# A strand along the edge of an M48 peptidase

A methionine sat at the heart of this site, on a helix beside an exposed strand, with arginines scattered around it. It belonged to an M48 family peptidase from Corynebacterium falsenii, the target for a 65-residue minibinder. The structures were computed, and every effect on binding was a judgment drawn from a model's rating of the interface, never a measurement.

Target sequence: MNLDTLASQVSRRLGEQVDLDVRLSARRKKTVSVRQEGETYVVLAPKAMSQDHLAELAVDMIERLRKRNGKARGAAAGDNEDLRKRAEFLNRRYLQSKATVGEVVWVTNMTTRWASCTPSTSKIRVSHRLQLVPEYVLDSVLIHELVHTFIPDHGKEFRSWEAKAPDLQRAQGYLEAYRRWGFDRGN

Starting binder: NDEEELEKFLEKFKSAKEMKDFIRKNLPNLDIVVPSKDEEEEIEAYKEIMKENFSEILEILKKLQ

Structure prediction before any mutation:
Amino acid sequence: MNLDTLASQVSRRLGEQVDLDVRLSARRKKTVSVRQEGETYVVLAPKAMSQDHLAELAVDMIERLRKRNGKARGAAAGDNEDLRKRAEFLNRRYLQSKATVGEVVWVTNMTTRWASCTPSTSKIRVSHRLQLVPEYVLDSVLIHELVHTFIPDHGKEFRSWEAKAPDLQRAQGYLEAYRRWGFDRGN
Amino acid sequence: NDEEELEKFLEKFKSAKEMKDFIRKNLPNLDIVVPSKDEEEEIEAYKEIMKENFSEILEILKKLQ
């Protein structure tokens, strides 16, 4: 078992780099545990477990831990600040600064959509699953939500502004494929 | 001493589900997978996990007072 490769597999599937401390136990026959200690996930697993099986299981277990504690993890200030700066750049670059950029945050509890905008506060929530997608994919999702801050419906005007996103059709194709086959845990 | 207290506490659980629920509620930073269809094997696995974390469990129980 290669621990560096395991950590990379887990981070890729989770959509962010995570710090793993993997400990293999000869005493354990089947039981796997994951404990969060600060920024580190301590994984204790049977010595005989295959790397692919452990990676798959660790992803599921970390996602469950995040659900229990998810609001604190989804609100990590550094990642949200970068996301907000990206939204501000896109507003200036493609939307003529017409959007209102409020709070922009990564969230872990969004399962049926990629992002949402709360019009009354201009708060944008983006699924953490988009953290490892190509930049043009993330940009298209952000622009879509930003247009909601100044266009009230999905009519022709909305689509005109949305179309200013570079590579929009390519991004939409990526998201369709990702939704169908890009997840280990629940297509 | 403490070992006897742990064993006495562990005997209060009536099912694997009850032990799992206790762990989830009181050790929210810990997740466990026991791939066993036998409830007795599952109970023993949860007992082992609780023994590994006894100091943390005891600290939590004391704070509930």

That methionine was the target's Met61. The starting binder laid a short strand beside it, with binder Asp31 and Val33 making backbone hydrogen bonds to target Val34 and Val32. The binder's third helix offered glutamates to nearby target arginines. Every mutation that followed was in the binder.

## The flanks of the strand

The first mutant changed leucine 27 to phenylalanine and asparagine 53 to leucine, and was expected to help binding. Both positions only grazed the target: Phe27 added a light touch on target Arg35, which Leu53 brushed as the asparagine had. Elsewhere, binder Ile49 settled against target Thr31. The larger nonpolar groups may have steadied the binder, though the contacts explained little. This became the best design so far.

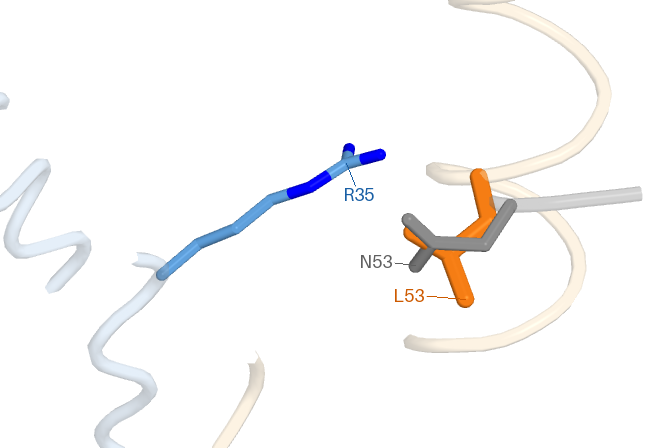
Asparagine 53 to leucine beside target Arg35, with the old side chain gray, the new one orange and target residues blue. Throughout, dashed lines are the polar contacts of just the one model drawn; only those that persist from model to model count as bonds in the text.

Next came alanine 45 to glutamine, glutamate 52 to lysine and glutamate 56 to serine, together expected to hurt badly. The model could no longer place the binder reliably. The glutamates, on the third helix, had formed salt bridges with target Arg28 and Arg35, so the lost charge pairing was a plausible cause.

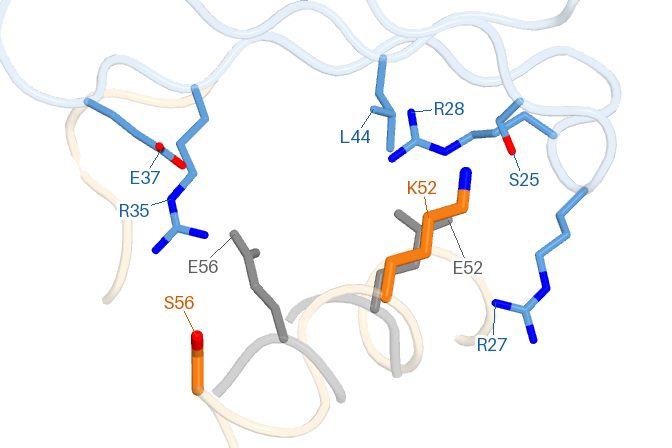
Glutamate 56 to serine and glutamate 52 to lysine, laid onto the earlier pose near target Arg28 and Arg35.

Changing leucine 30 to asparagine and glutamate 41 to leucine was expected to do serious harm. No dependable arrangement emerged. Binder Leu30, on the strand, had rested against target Arg35, while Glu41 had only skimmed target Lys30. An arginine has a hydrocarbon stem, which a short polar asparagine probably covered poorly.

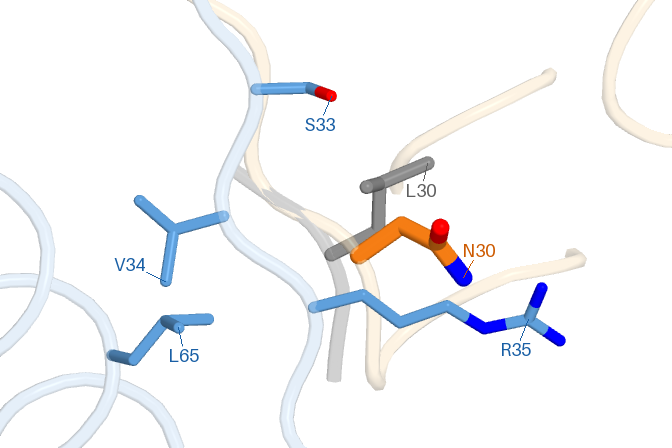
Leucine 30 to asparagine, laid onto the earlier pose near target Ser33, Val34 and Arg35.

Isoleucine 32 to leucine, with proline 35 to glutamate, was expected to hurt. The binder docked differently. Its Glu35 took over the place of Val33, pairing with target Val32 and lying on Leu57 and Met61, and added a salt bridge to Arg64. Binder Leu32 now hydrogen-bonded to target Arg68 through its backbone. The strand had apparently slipped register, leaving a charged residue on a greasy patch.

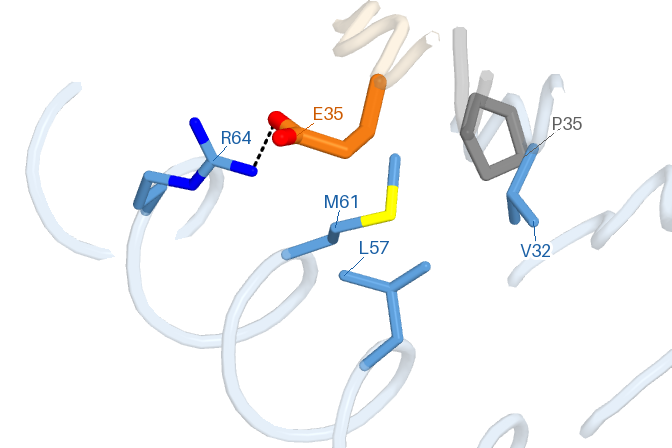
Proline 35 to glutamate near target Val32, Leu57, Met61 and Arg64, with the old binder laid onto the new pose.

A mutant carrying phenylalanine 27 to leucine, leucine 30 to glycine and alanine 45 to aspartate was expected to hurt severely. Its position on the target was uncertain. Glycine left nothing to cover target Arg35 and tends to loosen strands, but the other mutations could have shared the blame.

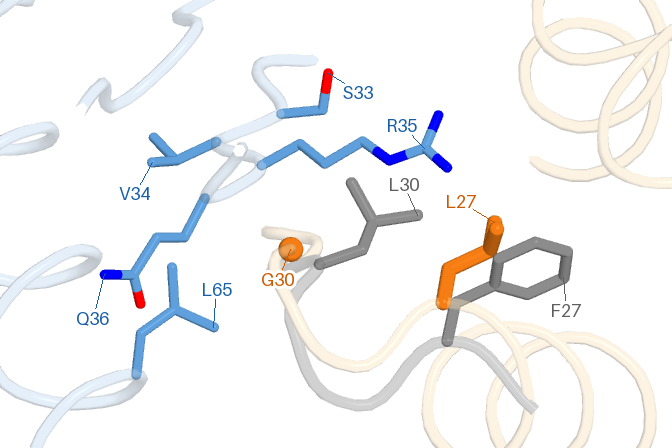
Leucine 30 to glycine and phenylalanine 27 to leucine, laid onto the earlier pose near target Arg35 and Gln36.

## The hydrophobic patch and the neighboring loop

Valine 33 to tryptophan and proline 35 to lysine were expected to help. The binder's valine had covered target Leu57 and Met61; the broad tryptophan ring also reached Val32, Met49 and His53. Lysine, which has the backbone NH that proline lacks, made a new backbone hydrogen bond with target Lys30, and binder Glu41 gained a salt bridge to the same residue. Wider burial and longer strand pairing probably both contributed, and this became the best design so far.

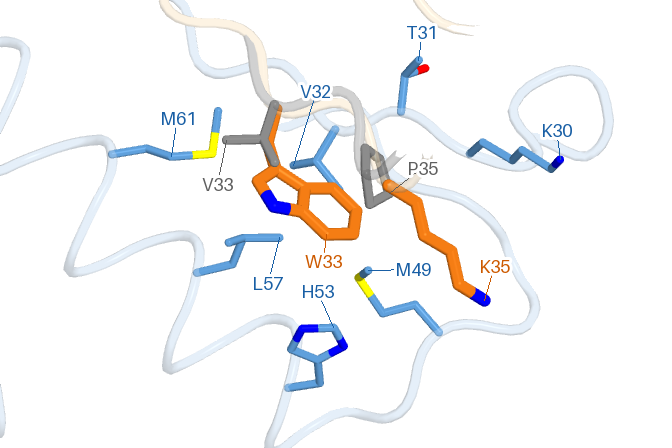
Valine 33 to tryptophan and proline 35 to lysine among target Lys30, Val32, Met49, His53, Leu57 and Met61.

Taking leucine 30 to valine and tryptophan 33 back to valine was expected to hurt. Binder Val30 kept the leucine's contacts, but Val33 fell short of target Met49 and His53, which argued for the large ring. The binder also shifted, and its Asp31 lost a salt bridge to target Arg68.

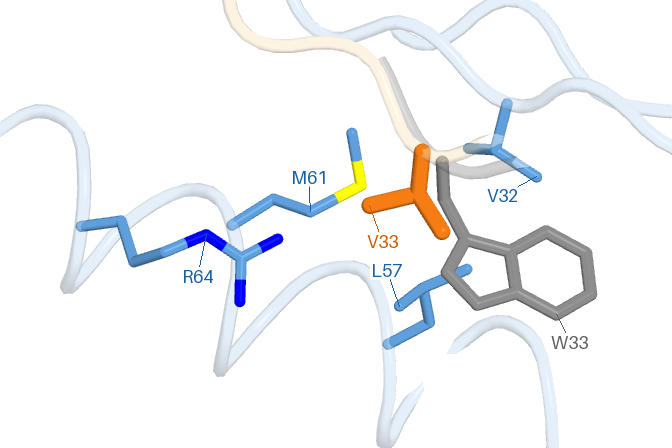
Tryptophan 33 to valine near target Val32, Leu57 and Met61, with the old binder laid onto the new pose.

Heavy damage was expected from proline 28 to isoleucine, asparagine 29 to tyrosine and leucine 30 to tryptophan. Their backbone bonds survived, while Tyr29 added packing on target Asn69 and Trp30 on target Ser33. But the binder moved, its Glu56 parted from target Arg35, and its Arg24 approached the like-charged target Arg64. The extra bulk seemed to cost more than it bought.

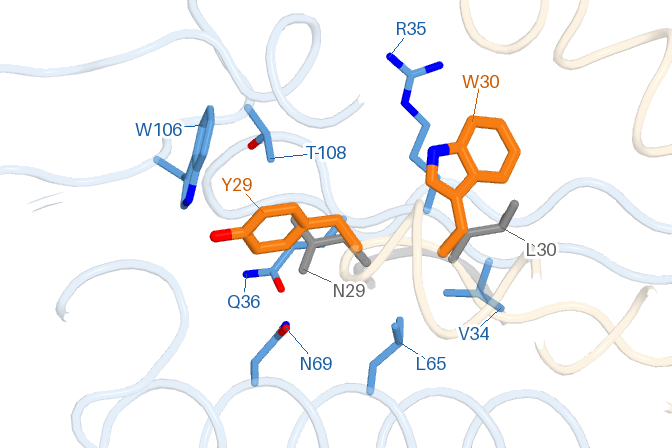
Asparagine 29 to tyrosine and leucine 30 to tryptophan near target Arg35, Gln36 and Asn69, with the old binder laid onto the new pose.

Phenylalanine 27 to tyrosine, asparagine 29 to glutamine and isoleucine 32 to phenylalanine were expected to hurt as a set. The binder adopted another pose, with Tyr27 on target Tyr174 and Ala177, and Phe32 on target Arg35. Position 29 lost its backbone bond to target Gln36, and the new contacts apparently did not make up for the disrupted pairing.

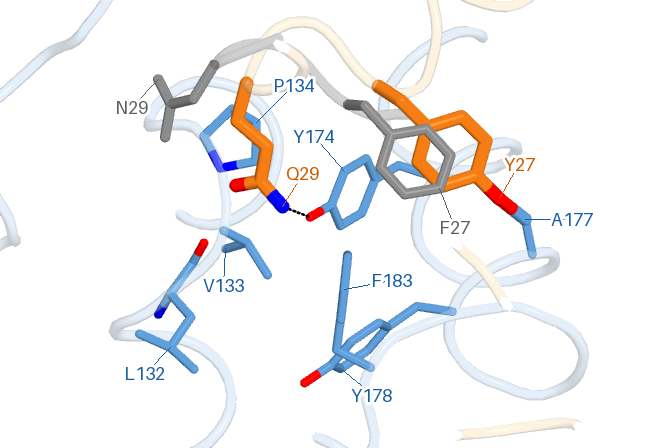
Asparagine 29 to glutamine and phenylalanine 27 to tyrosine near target Pro134, Tyr174 and Ala177, with the old binder laid onto the new pose.

## The charged rim

Leucine 30 to lysine, paired with glutamate 48 to alanine, was expected to hurt greatly. The model found no convincing placement. In the earlier pose, the lysine would have set a positive charge against target Arg35, while the alanine removed an acid loosely touching target Arg27. Both probably suited this basic surface poorly.

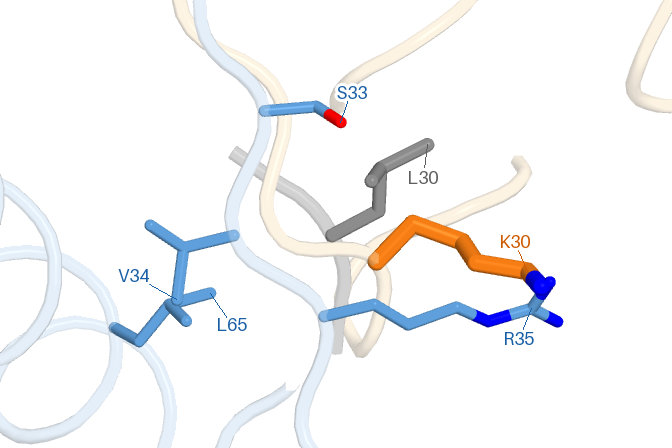
Leucine 30 to lysine, laid onto the earlier pose near target Ser33, Val34 and Arg35.

Arginine 24 to alanine with glutamate 52 to isoleucine was expected to hurt. The binder shifted, although Ala24, on its second helix, still lay against target Arg68. Ile52 merely brushed target Arg28, where glutamate had made a salt bridge, making that the likelier loss.

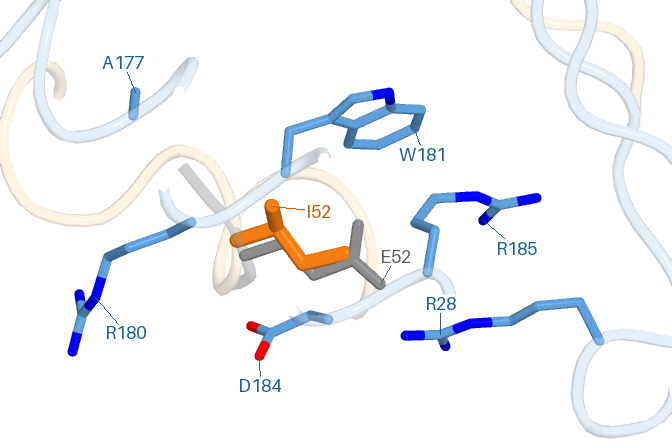
Glutamate 52 to isoleucine near target Arg28, Arg180 and Trp181, with the old binder laid onto the new pose.

A large setback was expected from aspartate 31 to asparagine with glutamate 52 to lysine. Binder Asn31 kept its strand pairing and hydrogen-bonded to the backbone of target Met61, but gave up the salt bridges to Arg64 and Arg68. Binder Lys52 faced target Arg28 with a like charge, and the pose shifted. Repulsion may have compounded the lost attraction.

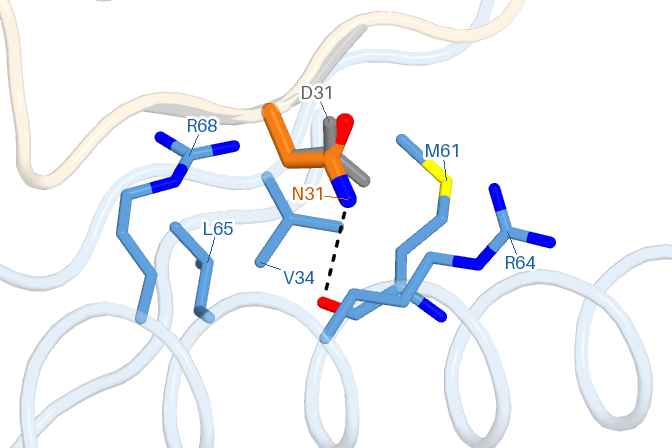
Aspartate 31 to asparagine among target Val34, Met61, Arg64, Leu65 and Arg68.

## The strand and the helices around it

Tryptophan 33 to isoleucine, lysine 35 to tyrosine and glutamate 56 to lysine were expected to hurt substantially. The strand slid by two residues: binder Ile33 paired with target Val34, and Tyr35 paired with Val32 and covered Leu57 and Met61. Binder Lys56 did not hold target Arg35 as the glutamate had. The aromatic tyrosine may have competed for the patch that tryptophan vacated.

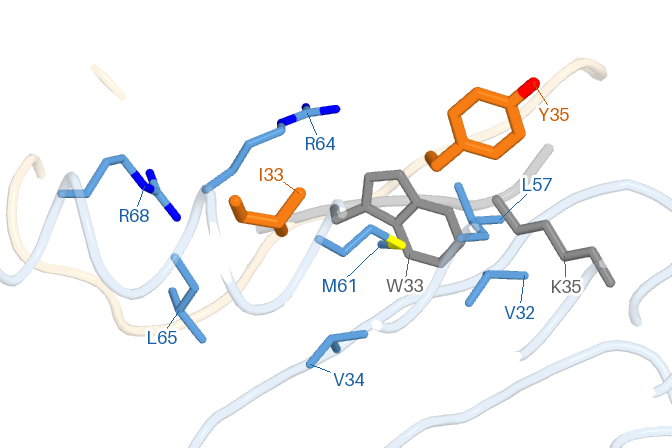
Tryptophan 33 to isoleucine and lysine 35 to tyrosine near target Val32, Val34, Leu57 and Met61, with the old binder laid onto the new pose.

Aspartate 31 to threonine, alanine 45 to leucine and phenylalanine 54 to alanine were expected to help. Binder Thr31 kept its backbone bond to target Val34 and its packing on Met61, despite losing the salt bridges and the contact with Leu65. Leu45 packed against target Lys30 and Thr31, which alanine had been too short to cover, and the binder's Trp33 and Val34 also closed on that threonine. Position 54 stayed clear of the target. Snugger packing and threonine's preference for strands could both have mattered. This mutant became the best design so far.

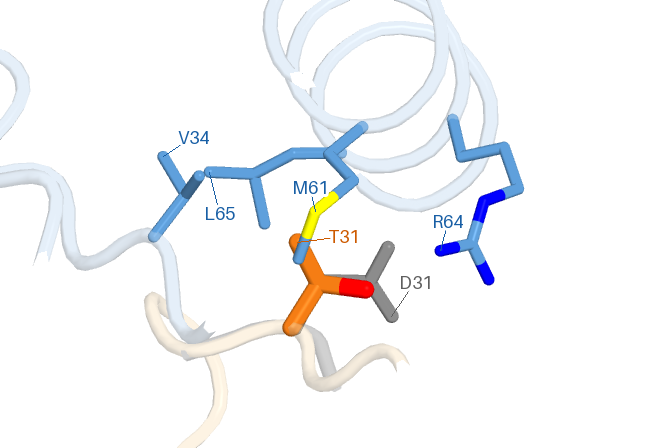
Aspartate 31 to threonine near target Val34, Met61, Arg64 and Leu65, with the old binder laid onto the new pose.

Arginine 24 to tyrosine and leucine 64 to tyrosine were expected to make little difference. Binder Tyr24 lay on target Arg68 without the charge repulsion, but binder Val34 lost its packing on target Thr31, perhaps offsetting any gain. Binder position 64 had no lasting contact either way. The mutations were not kept.

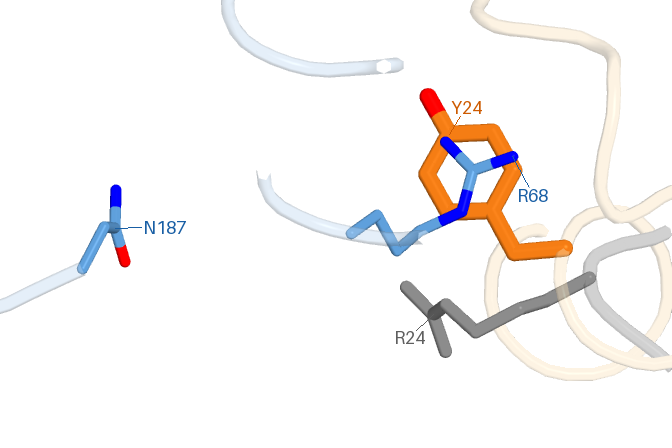
Arginine 24 to tyrosine near target Arg68 and Asn187.

Lysine 25 to asparagine, asparagine 29 to leucine and valine 34 to serine were expected to hurt sharply. No trustworthy pose remained. Binder Lys25 had made no lasting contact, but Asn29 had paired with target Gln36, and binder Val34 had rested on target Thr31. Asparagine suits tight turns and valine suits strands, so the paired segment may have lost its shape.

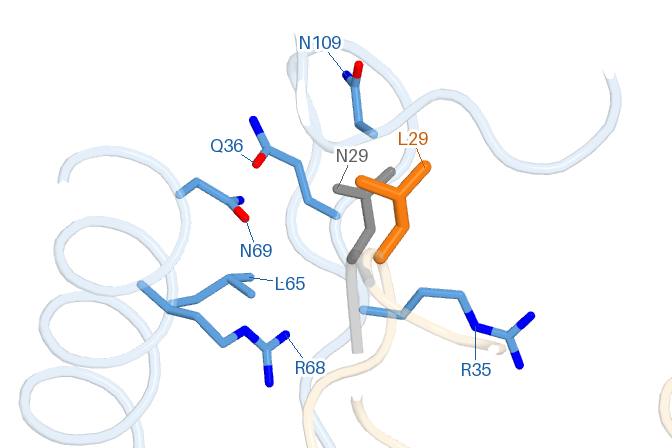
Asparagine 29 to leucine, laid onto the earlier pose near target Arg35, Gln36 and Asn69.

Asparagine 26 to arginine with lysine 63 to phenylalanine was expected to leave binding about the same. Binder position 26 remained out of contact, while Phe63 reached target Ala177 as the pose shifted. That peripheral contact seemed to add little, and neither mutation was kept.

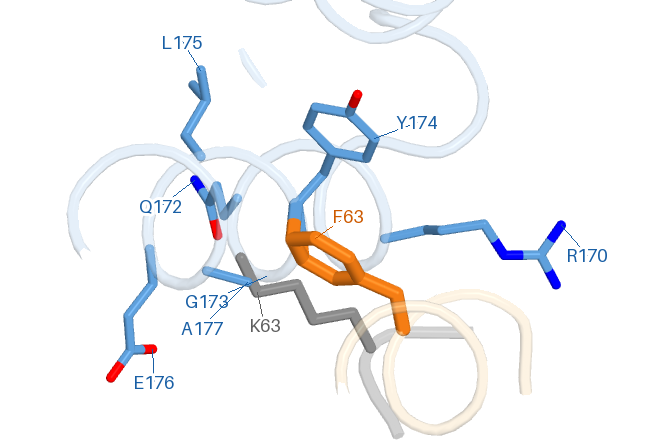
Lysine 63 to phenylalanine near target Tyr174 and Ala177, with the old binder laid onto the new pose.

## The whole interface

The best design overall was the mutant that introduced Thr31, Leu45 and Ala54, on top of Phe27, Leu53, Trp33 and Lys35. It was expected to bind far better than the start, and its interface was modelled with confidence.

Final binder: NDEEELEKFLEKFKSAKEMKDFIRKNFPNLTIWVKSKDEEEEIELYKEIMKELASEILEILKKLQ

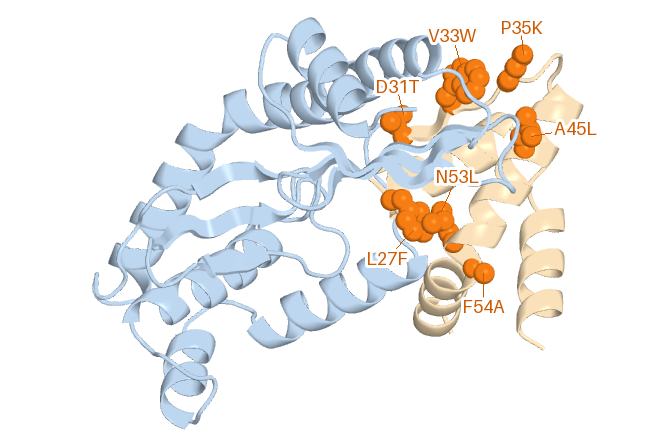
The final complex, with the target pale blue, the binder pale orange and side chains that differ from the start as orange spheres.

The predictions favored a binder strand held in register, with positions 29, 31, 33 and 35 paired to the backbone of target Gln36, Val34, Val32 and Lys30. They favored a large aromatic at binder position 33, over target Met49, His53, Leu57 and Met61, and leucine at 30, against target Arg35. Threonine served at binder position 31, so a charge was not essential there. Aliphatic side chains at 34, 45 and 49 gathered around target Thr31, while glutamates at 41, 52 and 56 answered target Lys30, Arg28 and Arg35.

The predictions disfavored losing or reversing those acids, shrinking the tryptophan, replacing Leu30 and crowding the loop before the strand. Mutations always came in groups, so these preferences were inferences from recurring patterns, with no residue tested alone.